# Fitting a minibinder to a DUF1579 protein

The surface this binder covers is built from the strands of a DUF1579 domain-containing protein from Sphingomonadaceae, together with the loops that join them. Aromatic rings and methionines lie there alongside charged and polar side chains. The binder is a helical chain of 84 residues. All structures here are computed, and every verdict on binding is a prediction from a modelled interface, with nothing measured.

Target sequence: MTPSLALFVALQAAAPESAPPALAPELQPLAFLVGSCWRATFPGTAIVNTHCYSAMHGGRHVRNRHIVEGAPGPYSGETIFRWDPERAQIRYDYWGSDGGYSTGTVVATDDGLSFPEESYLGVRGQRLTMRAAMRDVGPEGYEGSSEMREGEGWREMWRMRFTRIGPAPAGD

Starting binder: DEEEEIREIIEEFLEYFRERAPDEEFLDRLFELFFVFLEENDYSSSDDDDDDDSDDFDFSSDDDDDEDLVELFQEFLNFFFRMV

In silico complex, binder last:
Amino acid sequence: MTPSLALFVALQAAAPESAPPALAPELQPLAFLVGSCWRATFPGTAIVNTHCYSAMHGGRHVRNRHIVEGAPGPYSGETIFRWDPERAQIRYDYWGSDGGYSTGTVVATDDGLSFPEESYLGVRGQRLTMRAAMRDVGPEGYEGSSEMREGEGWREMWRMRFTRIGPAPAGD
Amino acid sequence: DEEEEIREIIEEFLEYFRERAPDEEFLDRLFELFFVFLEENDYSSSDDDDDDDSDDFDFSSDDDDDEDLVELFQEFLNFFFRMV
Repeated sequence: MTPSLALFVALQAAAPESAPPALAPELQPLAFLVGSCWRATFPGTAIVNTHCYSAMHGGRHVRNRHIVEGAPGPYSGETIFRWDPERAQIRYDYWGSDGGYSTGTVVATDDGLSFPEESYLGVRGQRLTMRAAMRDVGPEGYEGSSEMREGEGWREMWRMRFTRIGPAPAGD
Repeated sequence: DEEEEIREIIEEFLEYFRERAPDEEFLDRLFELFFVFLEENDYSSSDDDDDDDSDDFDFSSDDDDDEDLVELFQEFLNFFFRMV
């Protein structure tokens, strides 16, 4: 059975002309993530977290999708990063598969990214504040960490090494 | 003792991962963080060790409190696993 001429033409048209769009200048701090999937294992467990980052809307947004495998029940989430011109900040919204919702900001650092404060709202009205960082960034990986606010201080939740595992799917 | 009860609930969930066998240090950290999560949302009753507090509120084996703790732990796990 031979593929139809229509299918063959569609495949050719999609491949050669679709260079990935450049990120908007304001989103350039995220560029090292975009186009790749990254994976880490929670220390002391077999639980695996895989994140994929893609550009969308001509580089005016970045989409992250992730899945956690090996935990009780499946868990996944999606983040959309955007430039907030009113506050001159990169901001994001996160939606978890459990219905939870977070917002926060991200800023570039000398060796990666800082997520200085994220506000989480659970479906039952639970609230938490966290902060996170990506450090030691290179083409093959980075160290990710997060902390949960406890009173007026911070308590480390996890720290793990993410490695690049391949290209990400298109964001849109 | 509520810490021990919460720990037993956590361990019940983690029996689901018997073939994965998370180490003790991970479980201890998870327990500590879950306790912080409960306190930040006013679910801790560590200040309620006083037995004078007669709670007309819950008496049934179908009491939502046990189901609430299980659901809260599941939500905490999702929060703990979420990543920026």

Each variant is made from, and compared with, the best design so far, which we call the working design.

## The binder's tail and third helix

Take leucine in place of Phe76 with glutamine in place of Met83. Phe76, in the third helix, only grazes target Met148, while Met83, in the tail, lies against target His51, Trp158 and Phe162. How does this variant compare with the starting design?

Its predicted affinity is a close match, and neither replacement is kept. Leu76 has no lasting contact, while Gln83 still meets target Phe162 and forms a backbone hydrogen bond to His51. New contacts from binder Phe26 and Arg29 to target Trp158 may offset what is lost.

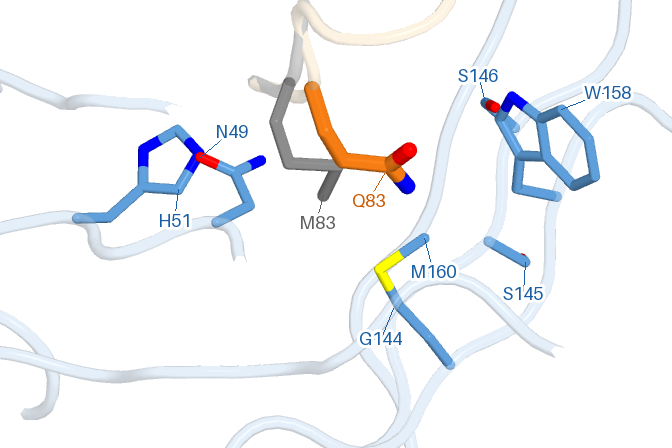
Glutamine (orange) in place of Met83 (gray), with target residues in blue, including His51 and Trp158. These views use one predicted model apiece and draw its polar contacts as dashes; the text counts only contacts that most of the models share.

The terminal Val84 rests on target Tyr92 and Phe115, and its backbone hydrogen-bonds to Tyr53. Could proline in place of Val84 cost the binder some of its grip?

No, the predicted grip tightens, and Pro84 enters the working design. It keeps the hydrogen bond and the contact with target Phe115, exchanging Tyr92 for Ala132. Proline's ring restricts the backbone, which may help hold the tail in a shape that fits.

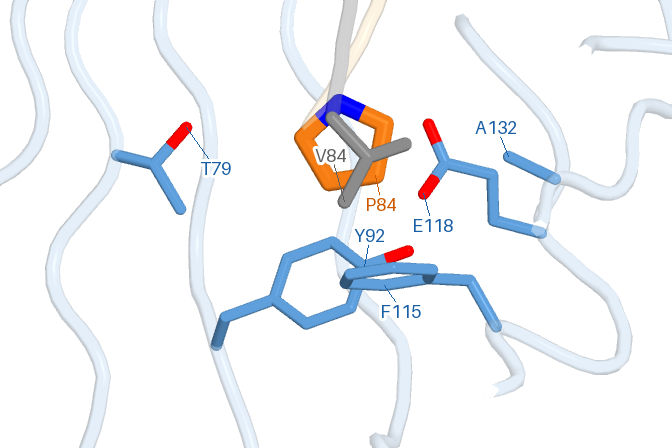
Proline in place of Val84, near target Tyr92, Phe115 and Ala132.

In the third helix, Glu75 forms a salt bridge with target Arg124 but sits near the like charge of Asp98. Binder Phe81 nestles among target Phe42, Ile47, Val68, Ala71 and Tyr75. Is arginine in place of Glu75, with glycine in place of Phe81, affinity-enhancing, affinity-reducing or neutral?

It is predicted to reduce affinity greatly, and is set aside. The binder cannot be placed reliably, so there are no new contacts to read. Either putting a positive charge near target Arg124 or removing a well-surrounded ring could be responsible.

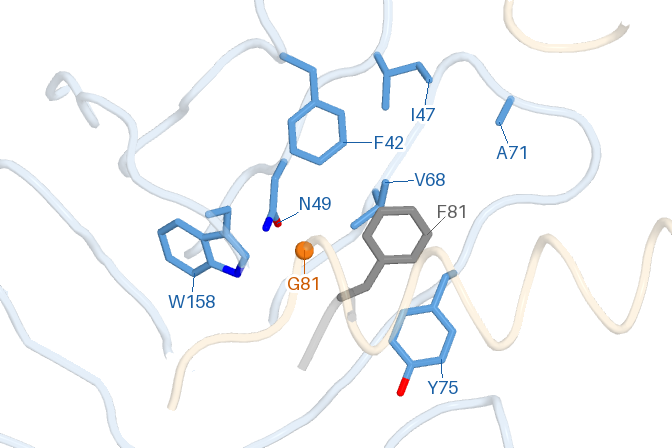
Glycine in place of Phe81, with target Phe42, Ile47, Val68 and Tyr75.

Now change only that ring, in the same largely nonpolar surroundings. True or false: arginine in place of Phe81 makes a weaker binder?

True, predicted binding is far weaker, so phenylalanine stays. Arg81 reaches target Phe42, Val68 and Tyr75 but loses Ile47 and Ala71. Its long chain probably fills the space poorly, and it brings a charge that is costly to shield from water.

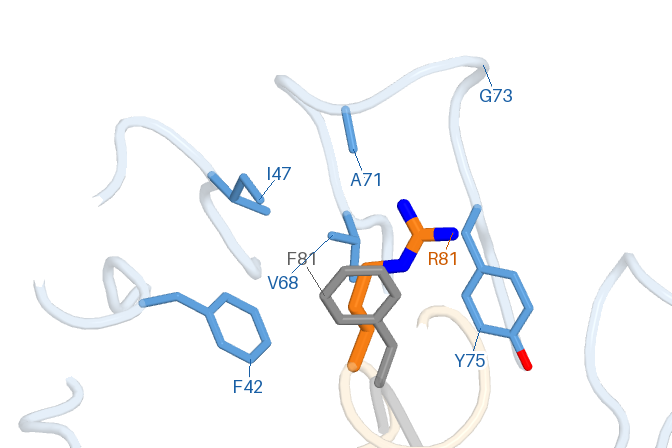
Arginine in place of Phe81, among target Phe42, Ile47, Val68, Ala71 and Tyr75.

## The face of the second helix

Binder Phe37 leans on target Gln126 and Leu128. How does a variant with asparagine in place of Phe37 compare with the working design?

It falls short in predicted affinity and is dropped. Asn37 finds no steady partner, the binder shifts, and its Phe26 leaves target Thr45 and Ile47. The large ring may seat the helix in a way that a small polar group cannot.

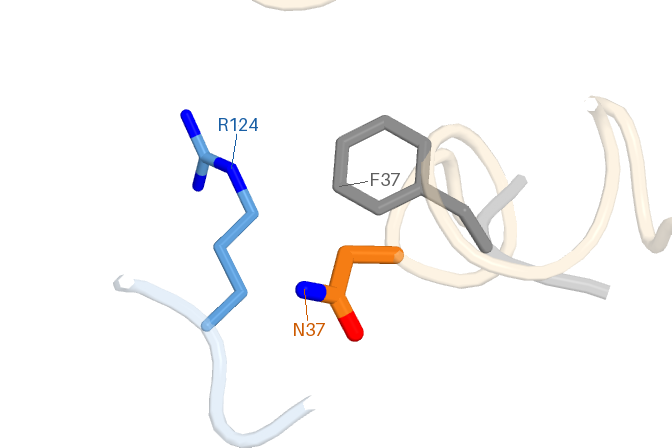
Asparagine in place of Phe37, with the old binder laid onto the new pose and target Arg124 drawn.

One turn away, Leu33 lies against target Met148, Arg155 and Met157. Could histidine in place of Leu33 loosen the binder's hold?

Yes, the modelled hold loosens, and leucine remains. His33 touches the same residues, so its contacts alone do not explain the result. A polar ring may suit the methionines less well than leucine does, and farther off, binder Glu75 loses its salt bridge to target Arg124.

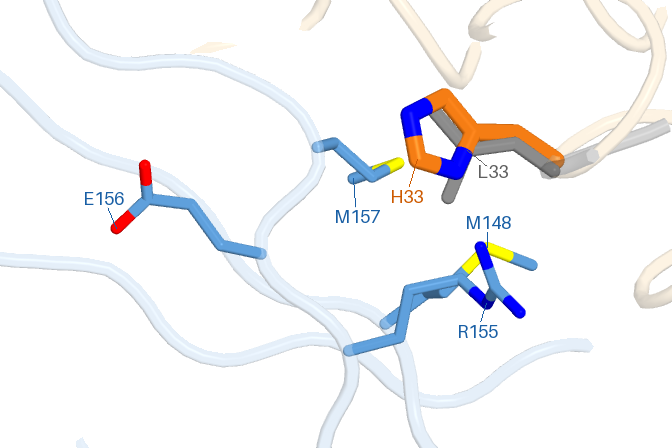
Histidine in place of Leu33, beside target Met148, Arg155 and Met157.

## The target's loops and neighbouring strands

Consider phenylalanine in place of Arg18, leucine in place of Glu71 and aspartate in place of Glu75. Arg18, in the loop after the first helix, has no stable target contact. In the third helix, Glu71 brushes target Arg124, and Glu75 pairs with that arginine while lying near target Asp98. Would you class this combination as raising, lowering or preserving affinity?

It raises predicted affinity, and all three replacements are carried forward. Phe18 meets target Ile47, and Leu71 lies along target Arg124. Asp75 keeps the salt bridge and hydrogen-bonds to target Gln126, while binder Glu19 gains a backbone hydrogen bond with target Gly70. Added nonpolar contact and a better-placed acid are both plausible causes, but no single replacement can be credited.

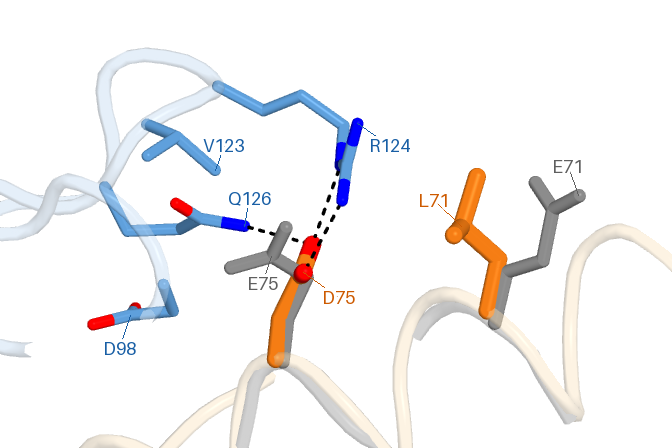
Aspartate in place of Glu75 and leucine in place of Glu71, near target Asp98, Arg124 and Gln126.

Besides making that backbone bond, Glu19 now rests against target Gly70 and Ala71. Is it true that isoleucine in place of Glu19 weakens binding?

It is not, as predicted binding barely shifts, and the working design stands. Ile19 preserves those contacts and adds target Pro72, while binder Phe81 loses target Ala71. A bond between backbones needs no particular side chain, which may explain the tolerance.

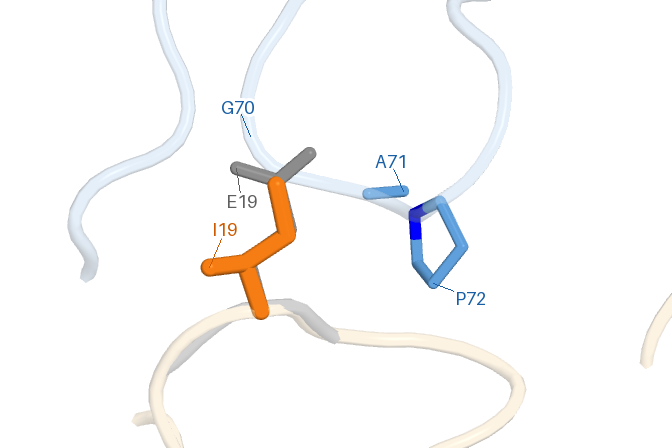
Isoleucine in place of Glu19, beside target Gly70, Ala71 and Pro72.

Phe18 touches target Ile47, and Phe79, in the third helix, spreads across target Tyr120, Leu128, Met130, Met148 and Met157. With valine in place of Phe18 and asparagine in place of Phe79, where does the variant stand against the working design?

Its predicted affinity is lower, so both rings are retained. Val18 makes no persistent contact, and the binder's loop loses its contacts with target Gly70 and Ala46. Asn79 hydrogen-bonds to target Tyr120 and still touches Leu128, but leaves the methionines. Lost nonpolar contact at either site could account for the decline.

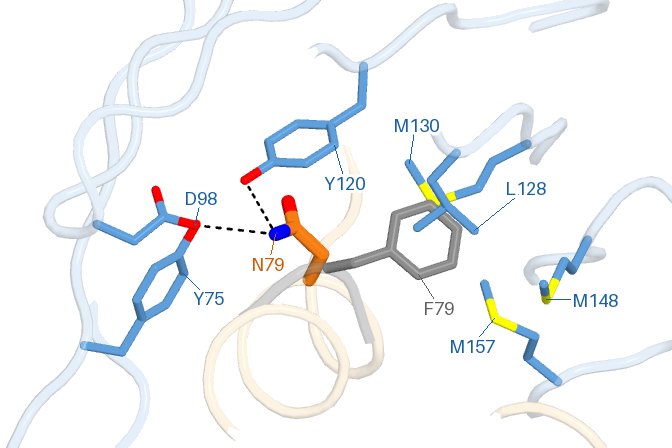
Asparagine in place of Phe79, with target Tyr120, Leu128, Met130, Met148 and Met157.

Glu19 sits against target Gly70 and Ala71, while Glu32, in the second helix, forms a salt bridge with target Arg155. Could leucine in place of Glu19, with aspartate in place of Glu32, cost some grip?

No, the computed grip stays about as before, and the pair is not adopted. Leu19 keeps the backbone bond and reaches target Pro72, while the shorter Asp32 scarcely reaches target Arg155. Either that salt bridge contributes little or a small gain masks its loss.

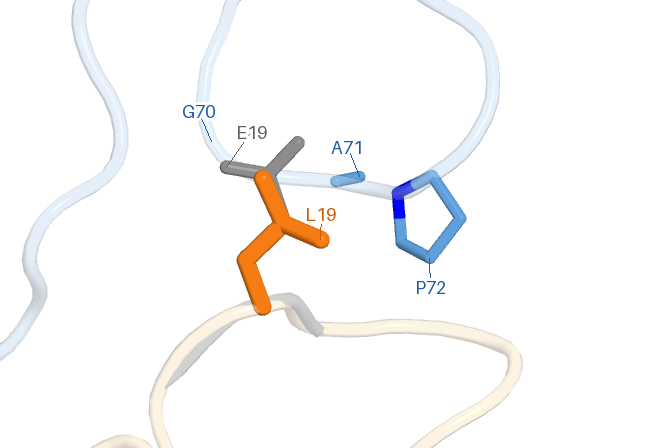
Leucine in place of Glu19, next to target Gly70, Ala71 and Pro72.

Now put alanine in place of Glu19, leucine in place of Phe80 and lysine in place of Arg82. Glu19 bonds to target Gly70, and Phe80, in the third helix, contacts target Phe42, Met157 and Trp158. Arg82, in the tail, lies against target Tyr94, Tyr120 and Met130, hydrogen-bonds to Ser102 and pairs with Glu118. Is this set favorable, unfavorable or neutral for affinity?

The prediction is unfavorable, and none is kept. Ala19 only skims the target's loop, and Leu80 loses target Phe42. Of the arginine's partners, Lys82 retains just Tyr94 and Glu118. Contact thins at every changed site, so the cause cannot be pinned on one.

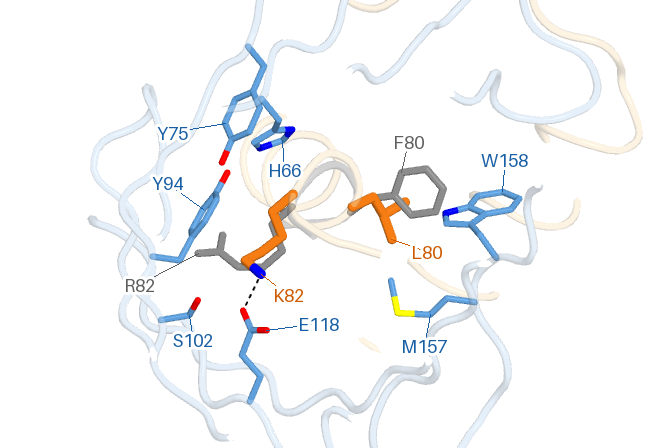
Lysine in place of Arg82 and leucine in place of Phe80, with target Tyr94, Glu118, Met157 and Trp158.

Phe17, ending the first helix, lightly touches target Ala71 and Pro72, close to where binder Glu19 meets target Gly70. True or false: tryptophan in place of Phe17, with aspartate in place of Glu19, weakens the binder?

False, its predicted binding hardly moves, and the working design is unchanged. Trp17 settles on target Pro72, while Asp19 touches target Gly70 without the backbone bond. Binder Phe79 also loses target Met148 and Met157, so gains and losses may cancel.

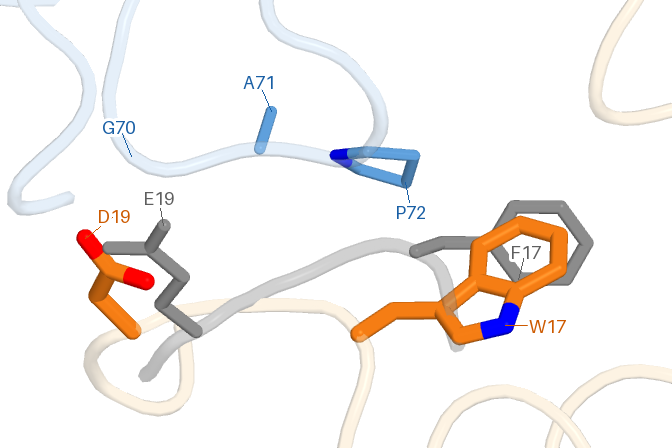
Aspartate in place of Glu19 and tryptophan in place of Phe17, by target Gly70, Ala71 and Pro72.

Farther along the binder's loop, Asp23 lies against target Gly44, their backbones joined by a hydrogen bond. How does serine in place of Asp23 measure up to the working design?

The two are close in predicted affinity, and aspartate stays. Ser23 keeps both the bond and the contact, suggesting that the negative charge matters little here.

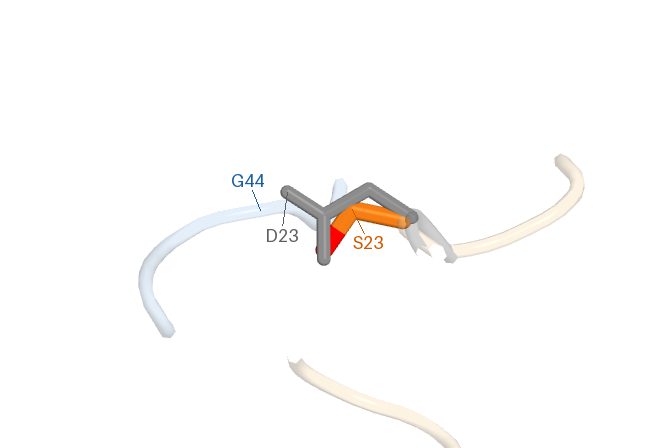
Serine in place of Asp23, beside target Gly44.

## Where the helices and tail meet the target

Phe37 contacts target Gln126 and Leu128, and Arg82 has its network around target Tyr94 and Glu118. Might serine in place of Phe37, with lysine in place of Arg82, cost the binder some of its hold?

Yes, a great deal in the prediction, and the variant is discarded. Ser37 has no steady contact, and the binder's loop lets go of target Gly70 and Ala46. Lys82 reproduces the arginine's contacts here. That, and the earlier result with asparagine, points toward the missing ring, although a cost from lysine is not excluded.

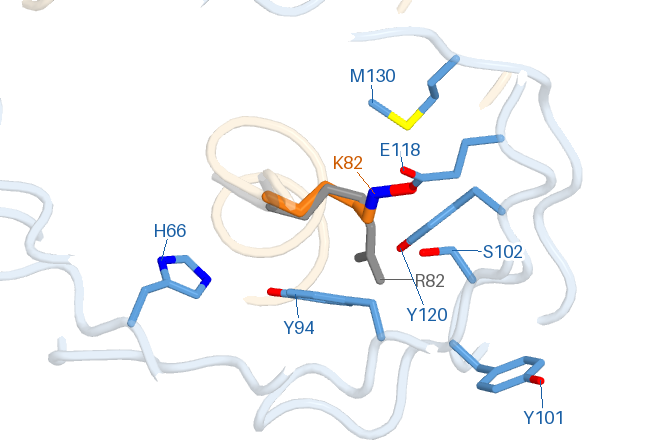
Lysine in place of Arg82, among target Tyr94, Ser102, Glu118, Tyr120 and Met130.

Early in the second helix, Phe26 sits on target Phe42 and Thr45. Does lysine in place of Phe26 enhance affinity, reduce it or leave it alone?

It reduces predicted affinity, so Phe26 remains. Lys26 lies against target Pro43 and Gly44 instead, and the preceding binder loop loses target Gly70 and Ala46. A flexible, charged chain is probably a poor substitute for one ring resting against another.

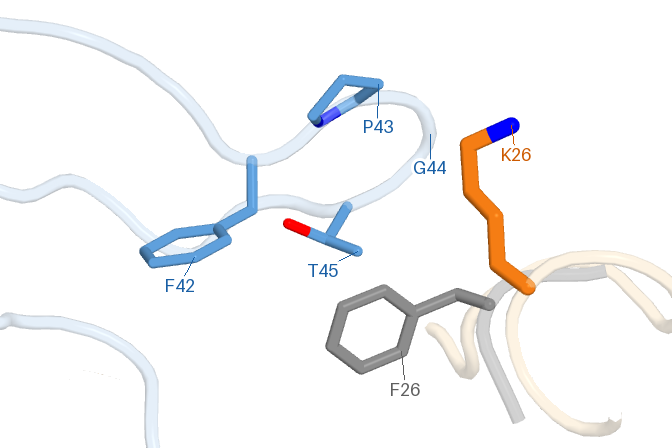
Lysine in place of Phe26, with target Phe42, Pro43, Gly44 and Thr45.

Phe79 covers target Tyr120, Leu128 and the nearby methionines, while Arg82 bonds to target Ser102 and Glu118 and rests on Tyr94, Tyr120 and Met130. True or false: methionine in place of Phe79, with glycine in place of Arg82, makes a weaker binder?

False, it is predicted to bind more strongly, and both replacements join the working design. Met79 keeps target Tyr120 and Leu128 and trades the methionines for Gly122, Gln126 and Arg127. Gly82 makes only glancing contact, and binder Phe76 takes over from Phe37 against target Leu128. The contacts do not readily explain the gain. Flexibility may let this segment settle better, but the two effects cannot be separated.

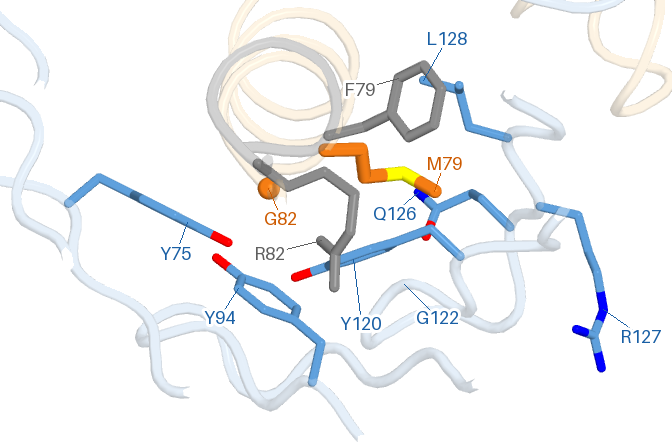
Methionine in place of Phe79 and glycine in place of Arg82, near target Tyr94, Tyr120, Gln126 and Leu128.

In the second helix, Phe26 meets target Phe42 and Thr45, Arg29 grazes target Glu156 and Met157, and Phe37 rests on target Gln126. How does a variant with tyrosine in place of Phe26, alanine in place of Arg29 and arginine in place of Phe37 compare?

It falls far short in predicted affinity and is not kept. No trustworthy bound arrangement emerges, so contacts cannot supply a reason. The result fits the other losses of Phe37, though either companion replacement may contribute.

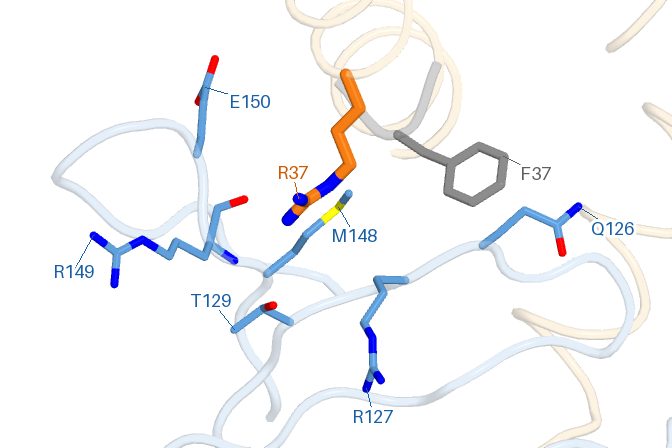
Arginine in place of Phe37, with the variant laid onto the earlier design's pose near target Gln126, Arg127, Met148 and Glu150.

## The interface as a whole

The best design overall carries Phe18, Leu71, Asp75, Met79, Gly82 and Pro84. Its interface is modelled with confidence, and its predicted binding is far better than that of the starting design.

Final binder: DEEEEIREIIEEFLEYFFERAPDEEFLDRLFELFFVFLEENDYSSSDDDDDDDSDDFDFSSDDDDDEDLVLLFQDFLNMFFGMP

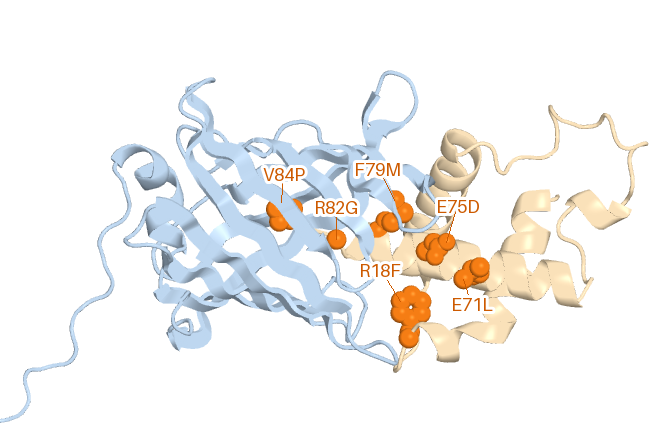
The final complex, with the target pale blue, the binder pale orange and side chains that differ from the start as orange spheres.

What does this target want from a binder? The predictions most clearly favor nonpolar side chains at four binder positions, each tested alone: Phe81 among target Phe42, Ile47, Val68 and Tyr75, Phe26 on target Phe42 and Thr45, Leu33 against target Met148 and Met157, and Phe37 on target Gln126. They also favor proline over valine at position 84, beside target Phe115.

Other predicted preferences rest on combined replacements. These are phenylalanines at binder positions 18 and 80, Leu71 and Asp75 beside target Arg124, and Met79 together with Gly82. Binder positions 19 and 23, which hydrogen-bond through the backbone, appear more tolerant, and the salt bridges from positions 32 and 82 seem dispensable in the combinations tried.

Above all, the predictions argue against trading the nonpolar anchors at binder positions 26, 33, 37 and 81 for polar or charged side chains, even when the new residue still reaches the target.